The target is an octanoyltransferase from Planctomycetota, possibly one domain of it: MSVLQLTDLGRAAYGTTLALQKRLVEQTKTADEDLGHLLLVEHDPPVITLGRRGKDDDLLVSRRRLAEMGLEVHESSRGGEVTYHGPGQLVGYPIIQLARRGGDVRSYVRNLEETLIRLLGRYGLQPGRKEKFTGVWVGNEKVAAIGVAVHRWVTYHGFALNVCTDLSRFELIVPCGIRDKRITSMSELLGRDVTVEEVKPKLVEIFCEVFEFDSIEEHPADT

The starting design is a 63-residue minibinder: MPKYRIVKEKRDGDLQLFLVDDDDDPFAQVWVGDTEIVDDEDVAFIREFAERNGIDDDDIEDP

Folding the sequences together gives this model.
Amino acid sequence: MSVLQLTDLGRAAYGTTLALQKRLVEQTKTADEDLGHLLLVEHDPPVITLGRRGKDDDLLVSRRRLAEMGLEVHESSRGGEVTYHGPGQLVGYPIIQLARRGGDVRSYVRNLEETLIRLLGRYGLQPGRKEKFTGVWVGNEKVAAIGVAVHRWVTYHGFALNVCTDLSRFELIVPCGIRDKRITSMSELLGRDVTVEEVKPKLVEIFCEVFEFDSIEEHPADT
Amino acid sequence: MPKYRIVKEKRDGDLQLFLVDDDDDPFAQVWVGDTEIVDDEDVAFIREFAERNGIDDDDIEDP
């Protein structure tokens, strides 16, 4: 029996959400049941994160200027380089015990990709994977980023889906070594407004299907 | 030459032991804490994780 613990944080800061992830990782590490958590968030204030391969040179403006613009900058344990999170971007942090699921991080990442591919397909888009590049793509345009971490078999970090993201924010950073590729959003691809709120229930349903969770328990955002 | 290595590095406010490949991408980590002492269980986890993810022990460079 696998139960998904769903917490919709709404809009929340990166640092407090990271602290929550770490607490849930510790609880999941010692749980007797196959419990998984999924945190859903739009980060506000907006944040630029530097993954393990990210460097200050990936910031196209100074940290001081970014702070004046209201952006935080954090160095992160996740894989990858630099990325952006802010309003209009649906961020999901699955906290999953991999040991009970074969312990294969590559299969886990493929399942995150599959979730997002199915979701975008429900909107009539034709998303896919791109060889040698992470994330989910429509043609040469990246619509979702994936960067994960694993502590003692428990996952944290996760995925970021551009629903109606202010894509101009990506001009503040050097994209993940992909100079001839573009960043896009669902709203851009569909030519209409798409809200984070309308996407959430569809994403949760598909996530449970792909990860084979039997049921969902919803939790308050501040717990 | 090993294709993977175990590195100790501070990230997310925690000292951590990482398993990384030659592109410096992490596969797994262990939060070591403020003492900066890596114990045998930390290393054992990294090696078990590597094994279950198809990473040959001979391809891992020790810290």

The site on the target includes a basic loop carrying Arg52 and Arg53, a loop from Ser76 to Gly80, a helix bearing Lys22, and a strand and turn from Ala149 to Trp153. The binder meets it with three strands, their loops and a helix. Every structure and outcome here is a prediction, with no measured affinity behind it.

What does R11K do, given that binder Arg11 hydrogen-bonds to the target backbone at Gly51, Arg52 and Ser76?

Predicted binding is essentially unchanged, and the starting design remains the running best. Lys11 loses those bonds and only grazes target Arg52, while the binder shifts. New contacts elsewhere, such as binder Tyr4 against target Arg106, may offset the loss.

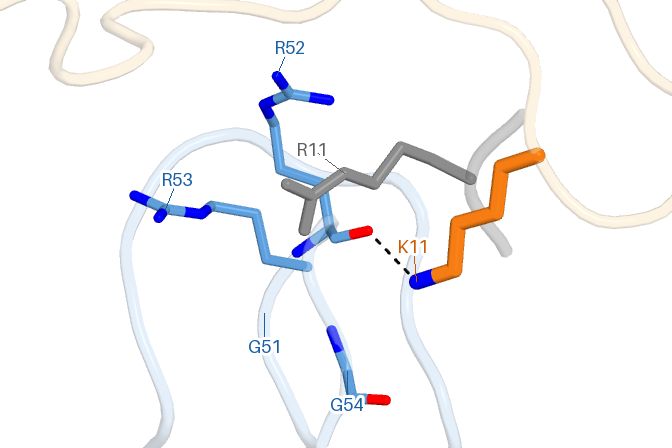
R11K near target Gly51, Arg52 and Arg53, with the old binder laid onto the new pose, the old side chain gray, the new one orange and target residues blue. Only one of the repeated predictions is pictured each time, with dashes for its possible hydrogen bonds; the description keeps to bonds found in a majority of the models.

What about D12E, where the binder's loop aspartate touches target Leu18, Lys22, Ser76, Ser77 and His157?

It comes out ahead in the prediction and becomes the running best. Glu12 keeps those neighbours, adding a salt bridge to target Lys22 and hydrogen bonds to Ser76 and Tyr156. The extra methylene probably lets the same charge reach more partners.

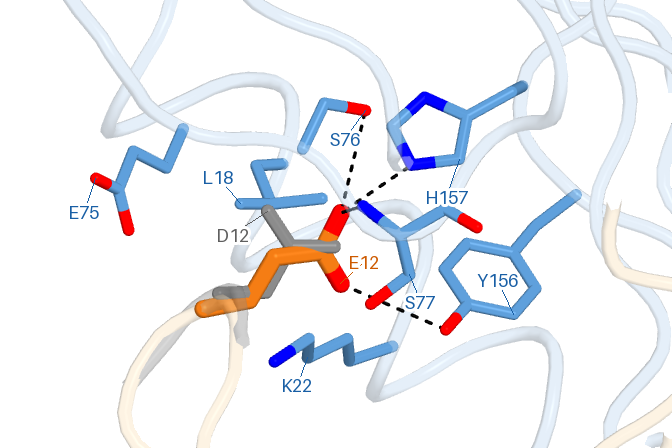
D12E among target Leu18, Lys22, Ser76, Ser77, Tyr156 and His157.

How does D25E fare, in another binder loop, where Asp25 forms a salt bridge with target Arg53?

The calculation favors it, so it is carried forward with Glu12. Glu25 retains the bridge, rests against target Gly79 and hydrogen-bonds to the backbone of Gly80. Longer reach again seems to be the reason, as one side chain now links both target loops.

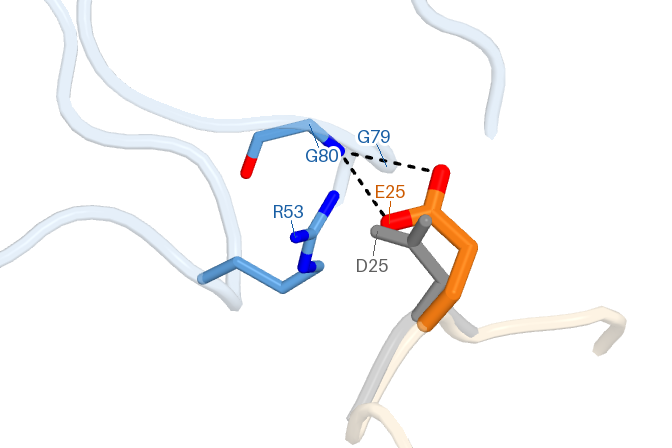
D25E beside target Arg53, Gly79 and Gly80.

What follows from D14E+D24G, when binder Asp14, on the second strand, pairs with target Lys22, and loop residue Asp24 with target Arg52?

Predicted binding is improved, and both mutations join the running best. Glu14 keeps its salt bridge. Gly24 gives up its own but retains a backbone hydrogen bond to target Arg52, which binder Arg11 now leans against. Glycine may ease the turn, or glutamate may meet the lysine more comfortably; this round cannot separate them.

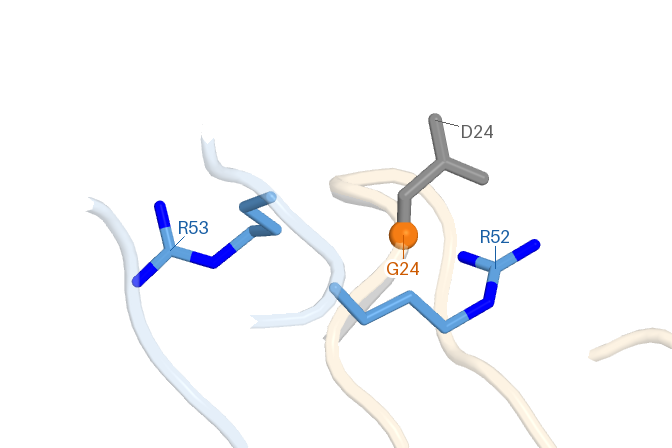
D24G beside target Arg52 and Arg53.

What happens with W31Y on the binder's third strand, where Trp31 lies against target Lys22, Val25, Glu26, His151 and Tyr156?

The mutation is predicted to be harmful and is dropped. Tyr31 still touches target His151 and hydrogen-bonds to Tyr156, but loses the helix residues. The larger indole ring appears to span a gap that tyrosine cannot.

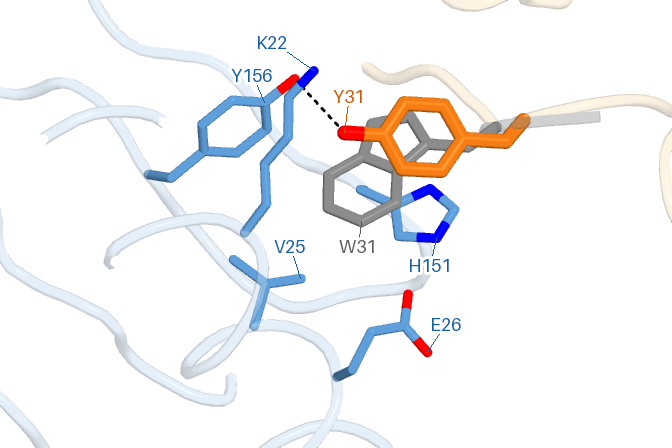
W31Y among target Lys22, Val25, Glu26, His151 and Tyr156.

And F27L, on the same strand, where Phe27 only brushes target Val105, Arg106 and Val150?

It comes out level in the prediction, and the running best keeps Phe27. Leucine makes similarly faint contact with the same residues, suggesting that the aromatic ring itself adds little at the interface.

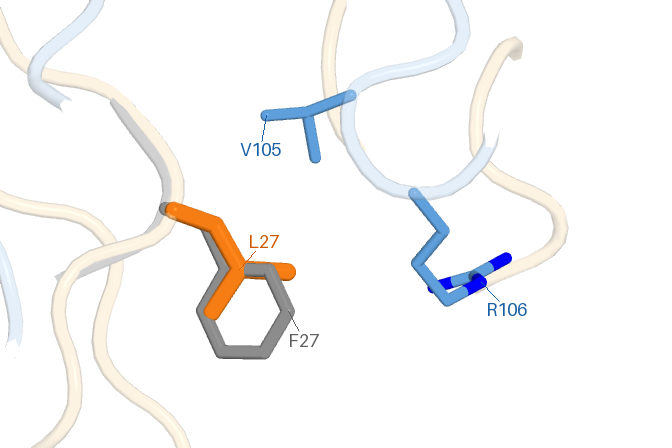
F27L near target Val105 and Arg106.

How does Q29L+W31Y turn out? Besides replacing the tryptophan that reaches the target helix, it changes binder Gln29, which pairs backbone to backbone with target Val150 and Arg152 and makes side-chain hydrogen bonds to Val150 and Tyr156.

The pair comes out far behind in the prediction and is discarded. Leu29 scarcely reaches target Val150, and Tyr31 scarcely reaches His151. The third strand seems to lose its hold, backbone pairing included, when both side chains change.

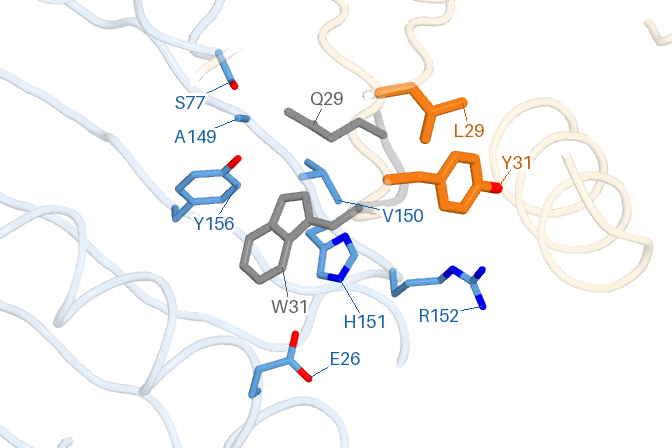
Q29L+W31Y with target Glu26, Val150, His151, Arg152 and Tyr156.

What if that tryptophan is replaced in E9D+W31Y, which also shortens the first-strand glutamate bridging to target Arg52?

This is computed to be strongly unfavorable, and the running best stands. Asp9 keeps the salt bridge, but the binder moves, Tyr31 merely skims target Val150, and binder Arg11 loses its bonds to the target backbone. The shorter acid may pull on a binder already loosened at position 31, though E9D is not tested alone.

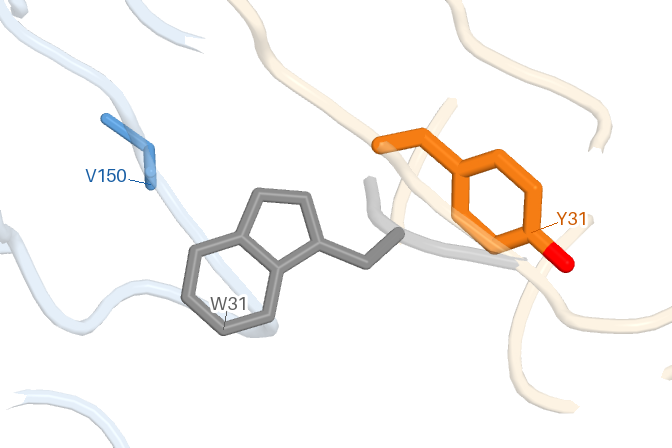
W31Y near target Val150, with the old binder laid onto the new pose.

What does Q29L do by itself, removing the amide that bonds to target Val150 and Tyr156?

It is predicted to be harmless, though it is not adopted. Leu29 preserves the backbone pairing and settles against target His151. The amide thus looks dispensable while binder Trp31 is present, and the large loss with Q29L+W31Y suggests that these positions back each other up.

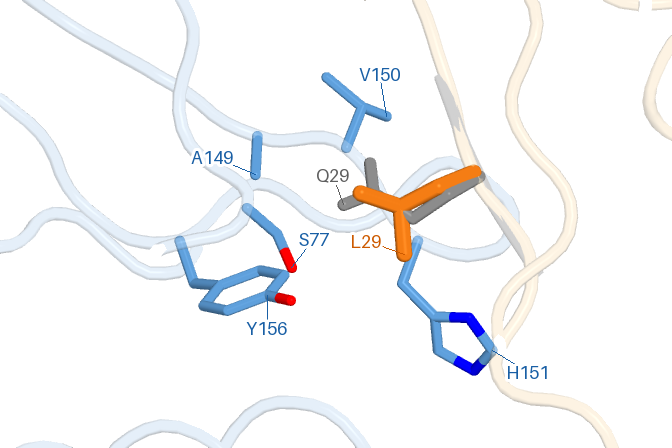
Q29L with target Ser77, Ala149, Val150, His151 and Tyr156.

How about N53Q in the binder's helix, where Asn53 hydrogen-bonds to the backbone of target Gly103 and Val105?

The calculation has no clear preference, so Asn53 stays. Gln53 makes the same bonds, and its backbone also bonds to target Arg106. Extra length probably offers little where the shorter residue already reaches its partners.

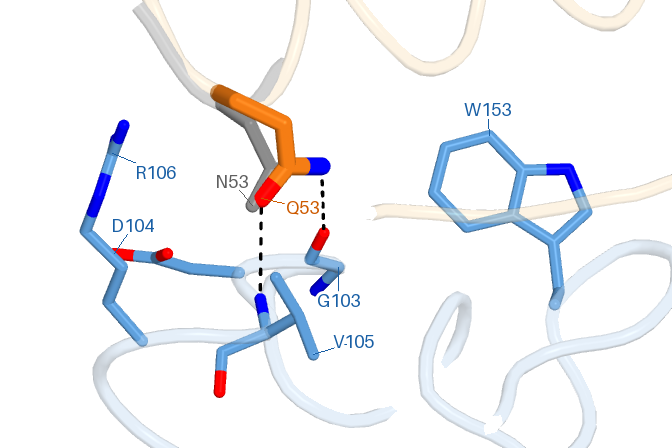
N53Q beside target Gly103, Val105 and Arg106.

What comes of E12Q+P26Y, with binder Glu12 bonded to target Lys22, Ser77, Tyr156 and His157, and loop residue Pro26 resting on target Arg52 and Gly79?

Predicted binding is greatly reduced, and neither mutation is kept. Gln12 trades the whole network for a hydrogen bond to the backbone of target Glu75, while Tyr26 lies against target Arg78, Gly79 and Ala149. Binder Arg11 also loses bonds to the target backbone. The missing charge, the bulky replacement for proline, or both could be responsible.

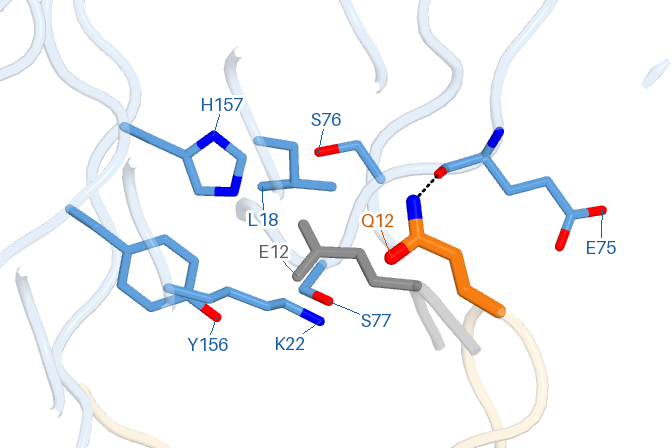
E12Q with target Lys22, Glu75, Ser76, Ser77, Tyr156 and His157.

Where does E9Q+F27A land, changing the binder's salt bridge to target Arg52 and its light contact around target Val105?

It is disfavored by the calculation and set aside. Gln9 holds target Arg52 by a neutral hydrogen bond, and Ala27 only grazes Val150. Weaker charge attraction is a plausible cause, but alanine may also remove useful bulk that leucine preserves.

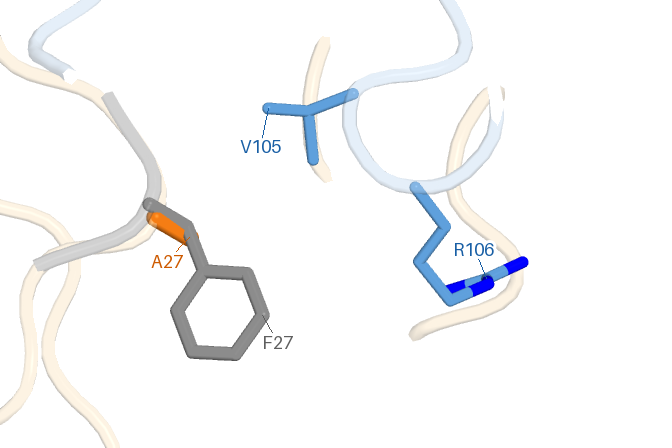
F27A near target Val105 and Arg106.

What is the effect of E41L, at a binder helix position in faint contact with target Arg152?

It comes out behind in the prediction, so Glu41 remains. Leu41 touches that arginine just as lightly, and the contacts do not explain the result. Longer-range attraction between the acid and the arginine may matter.

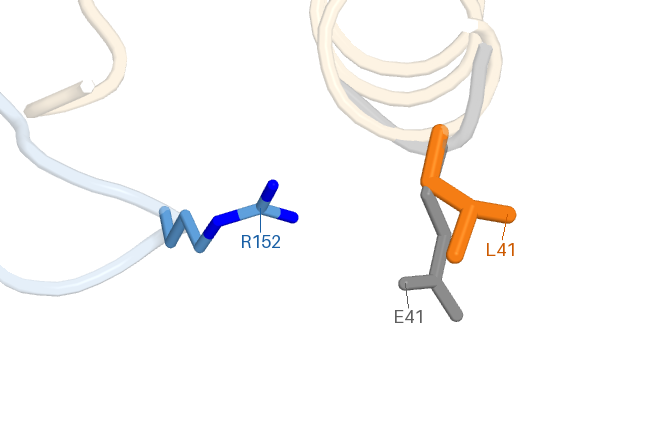
E41L near target Arg152.

What about V20W+Q29Y, where binder Val20, on the second strand, touches target Arg52, and Gln29 pairs with target Val150 and Arg152?

The calculation strongly disfavors it, leaving the running best in place. The binder repositions: Trp20 meets target Arg53, while Tyr29 pairs with target Val148 and Val150 and lies against Arg52, Arg78 and Gly79. Binder Glu9 loses its salt bridge. One or both large rings probably cannot fit the earlier strand alignment.

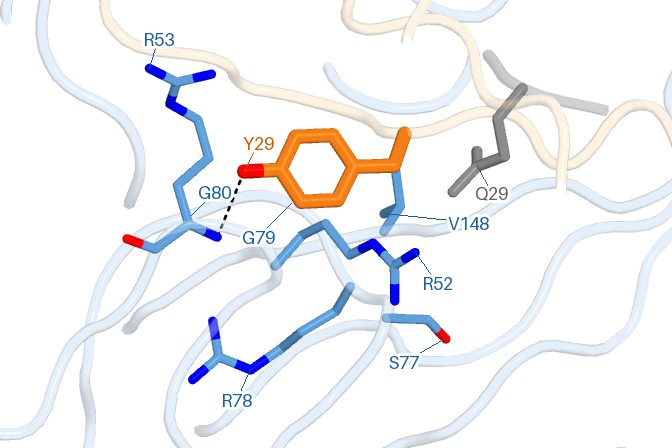
Q29Y with target Arg52, Arg78, Gly79 and Val148, the old binder laid onto the new pose.

How does F49L fare, where the binder's helix sets Phe49 against target Val105, Val150 and Trp153?

Predicted binding is about the same, and Phe49 is retained. Leu49 keeps only target Trp153, but binder Phe27 and Asn53 close in on Val105, and binder Ala28 on Val150. These neighbours appear to compensate for the smaller side chain.

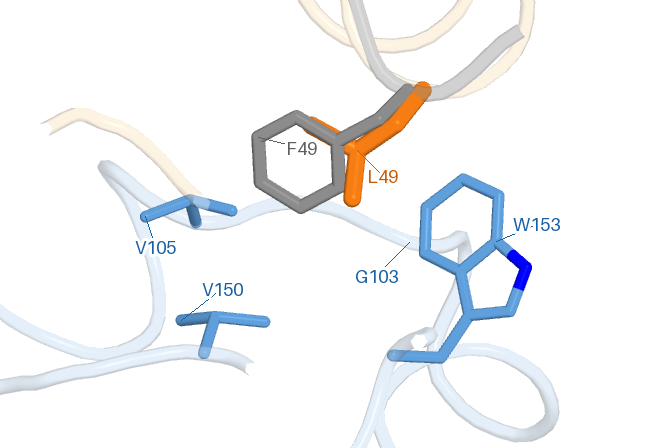
F49L among target Gly103, Val105, Val150 and Trp153.

Which design is best overall?

It carries D12E+D14E+D24G+D25E and comes out far ahead of the start in the prediction, with a confidently modelled interface: MPKYRIVKEKREGELQLFLVDDDGEPFAQVWVGDTEIVDDEDVAFIREFAERNGIDDDDIEDP

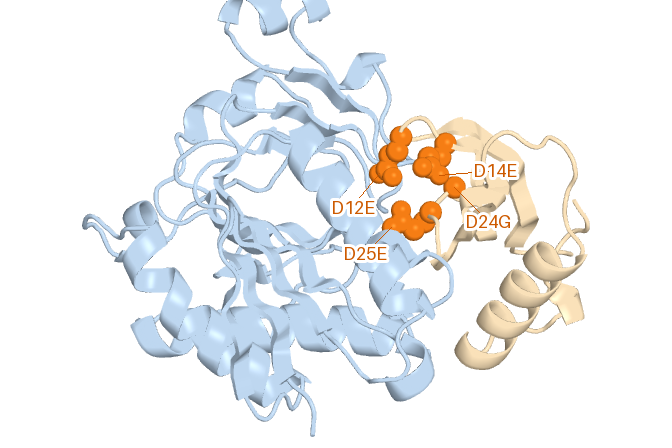
The final complex, with the target pale blue, the binder pale orange and the side chains changed by D12E+D14E+D24G+D25E as orange spheres.

What does this target want from a binder?

The predictions favor acidic side chains long enough to reach its basic residues and the polar groups beside them. The clearest cases are binder Glu12, at target Lys22 and Ser77, and binder Glu25, at target Arg53 and Gly80. Glu14 and Gly24 are favored as a pair, and Glu9 supplies a salt bridge to target Arg52.

They also favor tryptophan at binder position 31, spanning from the target helix to His151, along with backbone pairing at position 29, where glutamine or leucine serves. Taken singly, leucine at binder position 27 or 49, lysine at 11 and glutamine at 53 are tolerated without gain.

The calculations argue against tyrosine at binder position 31 and leucine in place of Glu41. Neutralizing Glu9 or Glu12, shortening Glu9, trimming position 27 to alanine, and putting large rings at 20, 26 or 29 also look risky, although that evidence comes only from paired mutations.